# Designing a minibinder against a Flavobacterium recombinase domain-containing protein

Target sequence: MITARQRNKMKKVFKTGYSKDVQKLLAEKAIWNKKGMPFSNSYITHVFNGRNTNNDIEEAIIELYQKRLYEETKITLRRKEIFGKKQKTDRIRKN

Starting binder sequence: NNDNPGAGLSPEERAEIFRLLMIAMAAFMKRIKEQAGSLSPEEIERRKREFKERNKRPIKMFF

Folding the sequences together gives this model.
């Protein structure tokens, strides 16, 4: 179940059109609605906003959030490794 | 014929389902390729059968 606190955290990472990415994740997992069709973008948005409950969609939303956080963390760590050590870094050019 | 139209999907809905189904198939094939070296042929066949069963309903809408 997506709480208000979780939703506020995810909003900081999600961009416009995140529901399409959720549809893609659900399709990749072979998860379809009862009629054998994709969940609509609006229904996914309703679940995210807490107006509807759906365990498969909620898990997909959280998974998307985790993927976006992981990508952000990787970029941040790479930038920190490249640029964050330019001060007082002793690199002996030759041995 | 007119006695049972069966499909009530708009052309847009069918196109979107088809596209998502292709994404599901591509993702499955990619996973099989990535894991092929560590999976037995029996396990690969089992996963193919499971994939077909789980996507049986959207596949039926087109075929």

All structures and outcomes described here are computed predictions, not measurements.

## The binder's second helix and the target loop

What does Pro58Thr do in the binder's second helix? The starting design has no reliable placement on the target, so Pro58 has no known partners.

Result: The mutant ranks worse and is dropped. Its placement is also uncertain, so contacts cannot explain the difference.

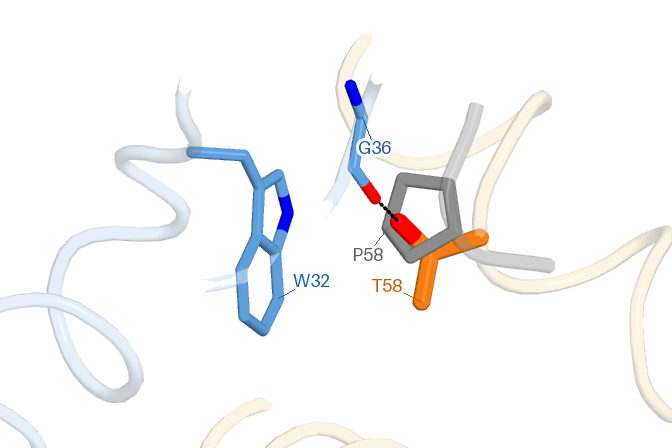
Pro58Thr near target Trp32 and Gly36, with the old side chain in gray, the new one in orange and target residues in blue. Only one of the repeated predictions is pictured each time, with dashes for its possible hydrogen bonds; the description keeps to bonds found in a majority of the models.

What about Asn55Thr, a turn earlier in that helix? Binder Asn55 likewise has no dependable contacts.

Result: Predicted affinity rises, and this mutant becomes the parent sequence, the basis for further edits. Thr55 grazes Ala30 and Trp32 in a target loop. Its methyl group may suit these nonpolar neighbours better than an amide does.

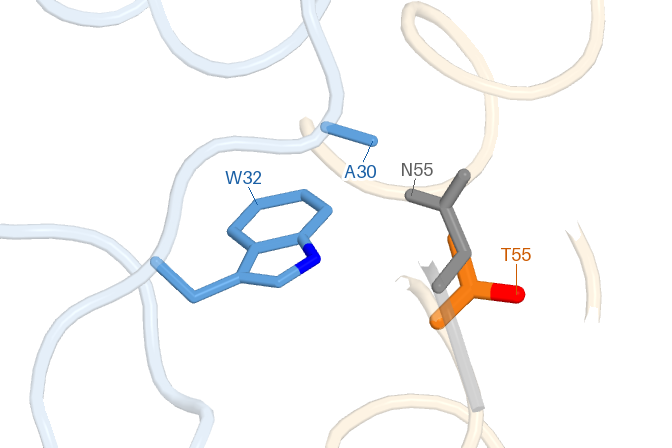
Asn55Thr with target Ala30 and Trp32.

How does Ile59Met fare? Ile59, also in the binder's second helix, makes no consistent contact with the target.

Result: The mutant is predicted to bind far better, and the edit is kept. Met59 has no regular partner either, but elsewhere binder Glu16 gains a hydrogen bond to target Gln23, Ile23 meets target Ala27, and Thr55 settles against target Trp32. Binder Pro58 leaves target Trp32 and Gly36. The benefit seems indirect, perhaps because unbranched methionine lets the helices sit differently.

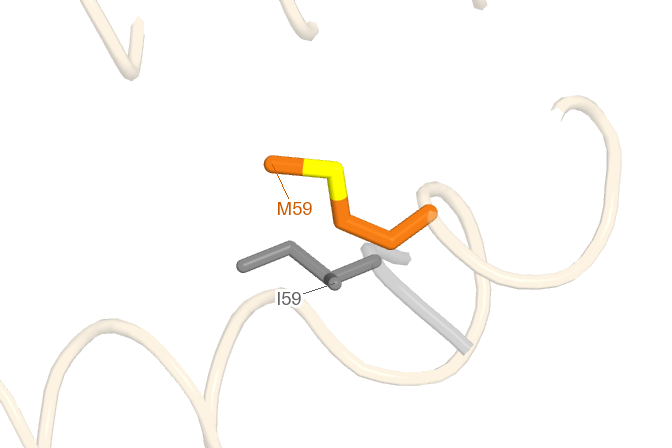
Ile59Met, with no target residue near enough to draw.

## Where both helices meet the target

What follows from Ile23Tyr+Ala24Ile in the binder's first helix? Ile23 lies against Lys24, Ala27 and Glu28 of a target helix, while binder Ala24 touches target Trp32.

Result: Predicted affinity falls, and neither edit stays. The binder shifts, with Tyr23 touching target Lys24 and hydrogen bonding to Glu28, and Ile24 meeting target Ala27 and Glu28. Despite some new packing, binder Arg31 and Arg57 lose their hydrogen bonds to the target backbone. Added bulk may displace the binder, though either edit could be responsible.

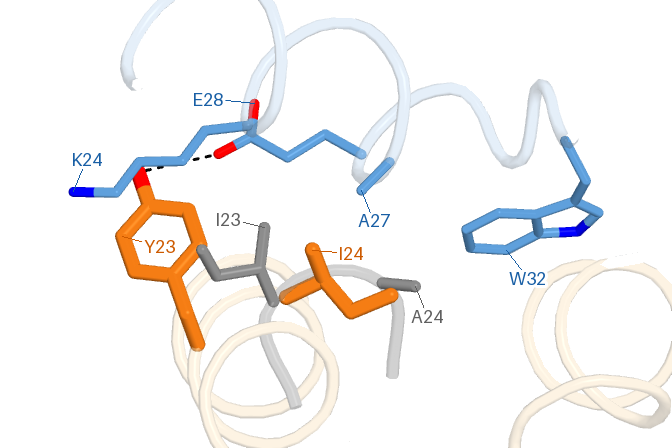
Ile23Tyr+Ala24Ile with target Lys24, Ala27, Glu28 and Trp32.

What does Pro58Leu do? In the parent sequence, Pro58 now rests against target Met37.

Result: This mutant ranks far worse and is set aside. It has no reliable position on the target, leaving no contacts to explain the loss.

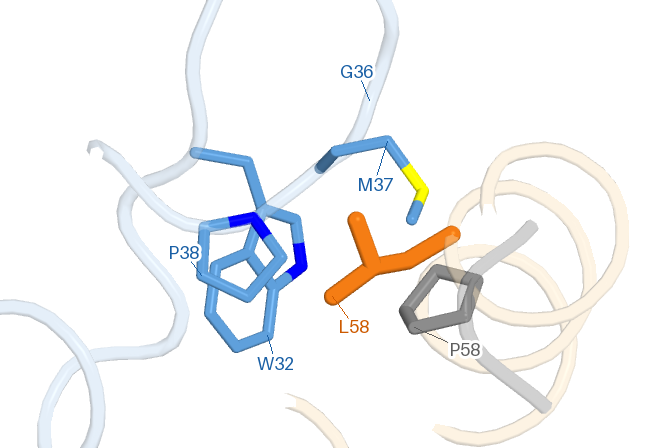
Pro58Leu laid onto the parent's pose, with target Trp32, Gly36, Met37 and Pro38.

How does the first helix respond to Ile17Arg? Binder Ile17 touches Met37 and Pro38 in the target loop.

Result: The edit is predicted to weaken binding greatly, so Ile17 stays. No dependable pose emerges. A charged side chain is probably a poor match for those nonpolar partners.

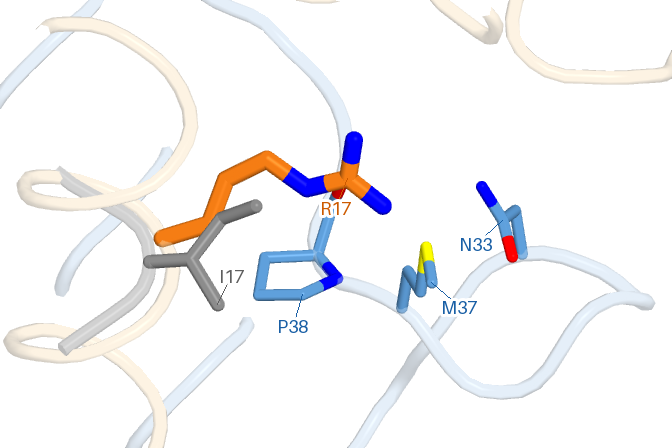
Ile17Arg with target Asn33, Met37 and Pro38.

What happens with Ala24Gly, which removes the binder methyl group that touches target Trp32?

Result: The mutant is predicted to bind worse and is not kept. Gly24 only brushes target Ala27 and Glu28, and binder Ile23 loses its packing against both. Glycine probably leaves a gap and may also loosen the helix.

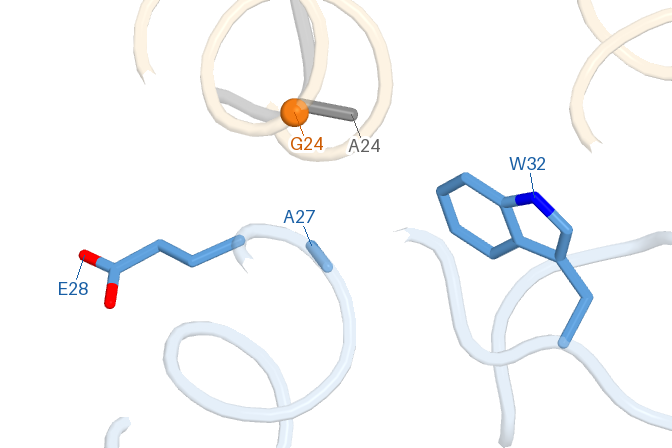
Ala24Gly with target Ala27, Glu28 and Trp32.

What is the effect of Ala27Tyr, a turn further along the first helix? Binder Ala27 sits against target Glu28.

Result: Predicted affinity falls steeply, and alanine is retained. The binder takes a different pose, in which Tyr27 touches target Asn55, Asp56 and Glu59 and hydrogen bonds to the side chain and backbone of Asp56. The ring may not fit at the original site, and its new hydrogen bonds apparently do not compensate.

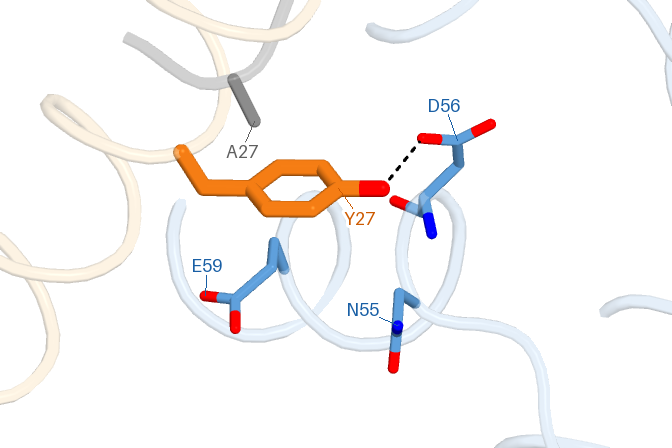
Ala27Tyr with target Asn55, Asp56 and Glu59, the old binder laid onto the new pose.

How does Ile17Leu+Ala27Asn compare with the parent sequence? Binder Ile17 contacts target Met37 and Pro38, and binder Ala27 contacts target Glu28.

Result: The pair ranks far worse and is discarded. The binder cannot be placed with confidence. Leucine changes the branching at 17 and asparagine adds size and polarity at 27, but their effects cannot be separated.

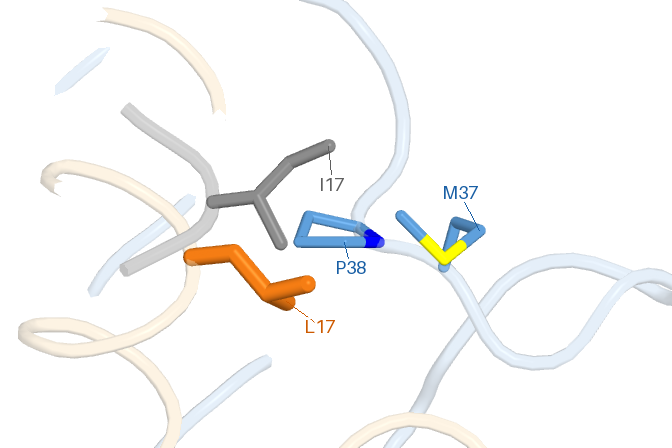
The Ile17Leu edit with target Met37 and Pro38.

What does Arg19Met do? Arg19, in the binder's first helix, lightly touches target Lys20 and Gln23.

Result: Predicted affinity is about unchanged, and the parent sequence stands. Met19 finds no consistent partner, and binder Ile23 loses contact with target Ala27. Position 19 appears to contribute little from the rim of the interface.

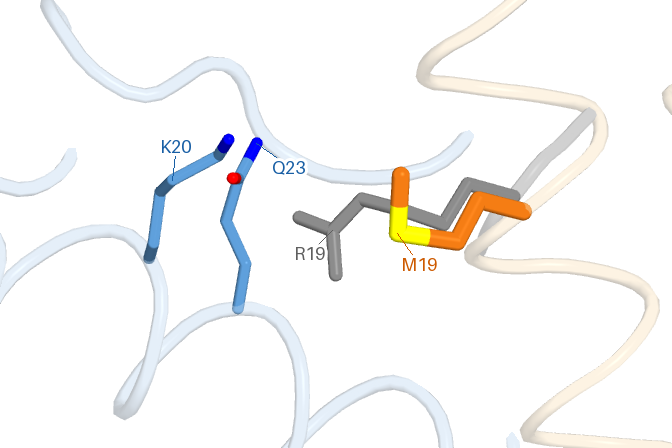
Arg19Met with target Lys20 and Gln23.

## Around target Lys35, Gly36 and Met37

What comes of Arg57Pro in the second helix? Binder Arg57 hydrogen bonds to the backbone of target Lys35 and lies against Gly36.

Result: The mutant is predicted to bind far worse, so arginine stays. Its placement becomes uncertain. Proline cannot donate a hydrogen bond and tends to distort helices, and either property could account for the loss.

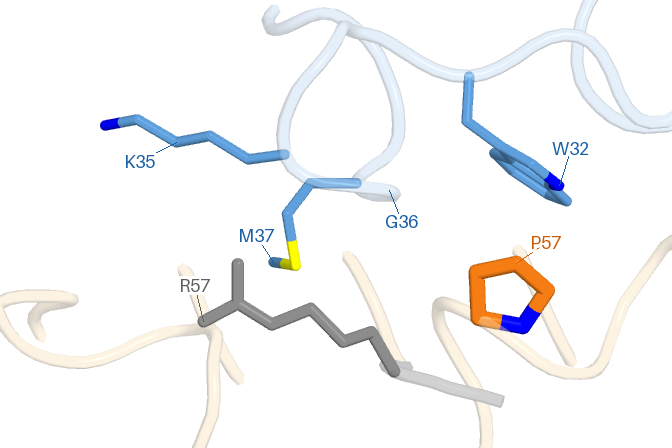
Arg57Pro with target Trp32, Lys35, Gly36 and Met37.

What about Met61Phe, near the end of that helix? Binder Met61 leans on target Met37.

Result: Predicted affinity falls sharply, and the edit is dropped. Phe61 still touches target Met37, and binder Leu21 now reaches target Trp32, but binder Glu16 loses its hydrogen bond to target Gln23. The rigid ring may alter the fit, though these contacts hardly explain so large a loss.

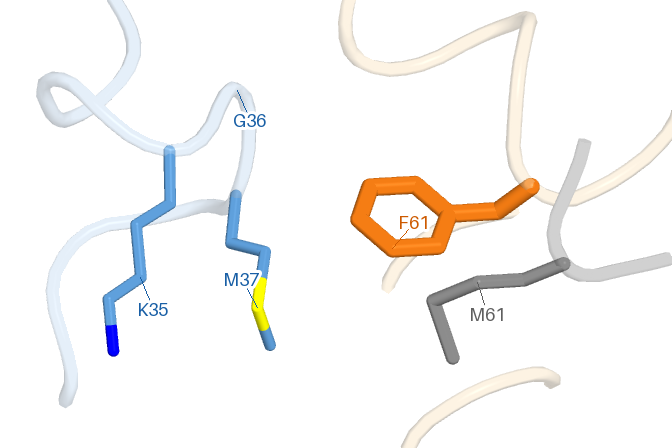
Met61Phe with target Lys35, Gly36 and Met37.

How does Pro58Leu+Met61Ile fare? Both of the old binder residues touch target Met37.

Result: The pair is predicted to strengthen binding, and both edits enter the parent sequence. Leu58 spans target Trp32, Met37 and Pro38, while Ile61 stays against Met37. This wider nonpolar contact may outweigh the links lost from binder Glu16, Ile17 and Ile23 to target Gln23, Met37 and Ala27, respectively. Pro58Leu alone ranks far worse, so leucine's value seems to depend on position 61. Met61Ile is untested alone, leaving its own share unknown.

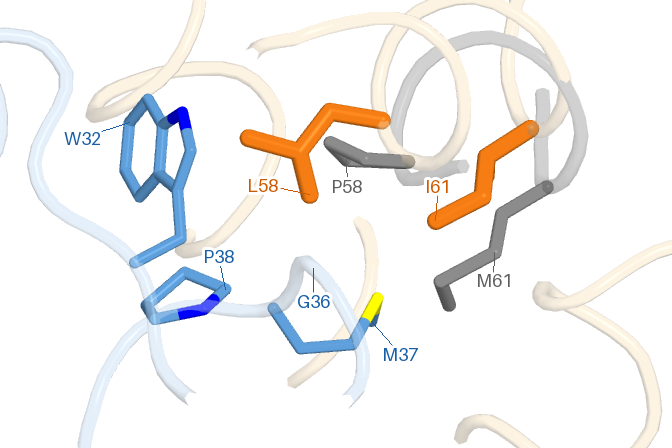
Pro58Leu+Met61Ile with target Trp32, Gly36, Met37 and Pro38.

## Across the target helix and loop

What does Leu20Thr+Ile23Met do in the first helix? Binder Leu20 touches target Gln23, Ala27 and Pro38, and binder Ile23 touches target Lys24 and Glu28.

Result: The mutant ranks far worse and is left behind. Met23 keeps the same partners, whereas Thr20 contacts target Trp32 and Pro38 and no longer reaches the target helix. The shorter, polar threonine is a plausible cause, but neither edit is tested separately.

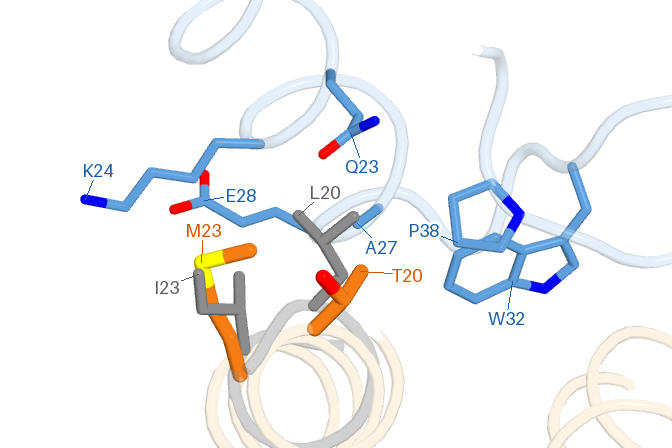
Leu20Thr+Ile23Met with target Gln23, Lys24, Ala27, Glu28, Trp32 and Pro38.

What follows from Ala27Leu+Ile61Arg, with an edit in each helix? Binder Ala27 meets target Glu28, and binder Ile61 meets target Met37.

Result: Binding is predicted to be much weaker, and the parent sequence is retained. There is no trustworthy pose. Leucine may crowd position 27, arginine may be ill suited to the target methionine, or both.

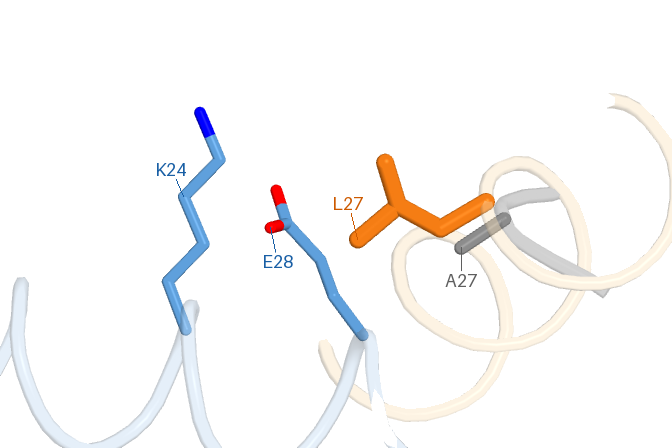
The Ala27Leu edit laid onto the parent's pose, with target Lys24 and Glu28.

What happens with Glu16Trp+Ala27Arg? Binder Glu16 forms a salt bridge with target Lys20, while binder Ala27 rests on target Glu28.

Result: Predicted affinity falls a long way, and both edits are dropped. The binder has no well-defined placement. Tryptophan cannot keep the salt bridge, and arginine may be too large even though its charge complements target Glu28. Either could drive the loss.

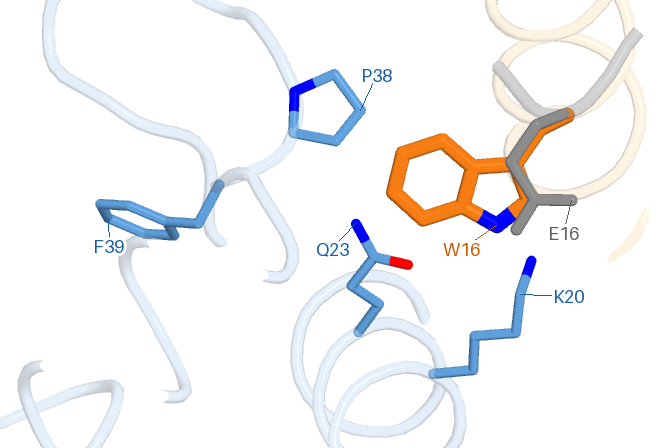
The Glu16Trp edit laid onto the parent's pose, with target Lys20, Gln23, Pro38 and Phe39.

What is the effect of Leu58Met in the second helix? Binder Leu58 contacts target Trp32, Met37 and Pro38.

Result: The mutant is predicted to bind far worse, so leucine remains. Met58 keeps target Trp32 and Pro38 but misses Met37, and binder Arg57 comes away from target Gly36. With Ile61 nearby, branched leucine probably fills this space better than slender methionine.

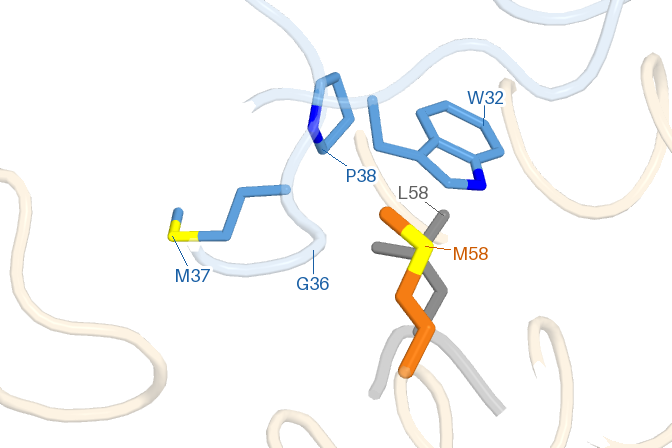
Leu58Met with target Trp32, Gly36, Met37 and Pro38.

## The whole interface

The best design carries Asn55Thr+Pro58Leu+Ile59Met+Met61Ile. It ranks far better than the start and has a confidently predicted interface.

Final binder sequence: NNDNPGAGLSPEERAEIFRLLMIAMAAFMKRIKEQAGSLSPEEIERRKREFKERTKRLMKIFF

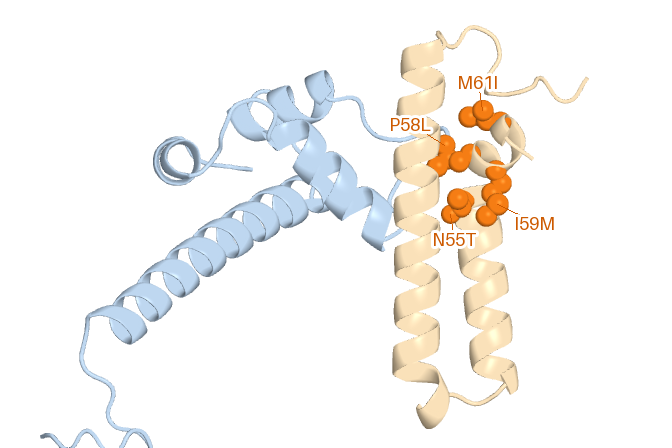
The final complex, with the target in pale blue, the binder in pale orange and side chains that differ from the start as orange spheres.

Against the target loop, the predictions favor nonpolar side chains of particular shapes. Binder Leu58 covers target Trp32, Met37 and Pro38 and is favored together with Ile61, which also meets Met37. Binder Thr55 hydrogen bonds to target Trp32, and binder Met59 helps without steady contact. Binder Arg57 hydrogen bonds to the backbone of target Lys35. Binder Arg31 and Arg54 do the same at target Glu28 and Lys29, and binder Phe51 covers target Ala30, though these three positions are untested.

On the binder's first helix, the predictions favor keeping nonpolar Ile17, Leu20 and Ile23, small alanines at 24 and 27, and acidic Glu16 opposite target Lys20. The evidence for positions 16, 20 and 23 comes only from paired edits. Position 19 accepts either arginine or methionine.

The predictions disfavor bulk at binder position 27, glycine at 24, arginine at 17, proline at 57 and phenylalanine at 61. At 58, they disfavor methionine beside Ile61 and leucine beside Met61, so positions 58 and 61 are best chosen together.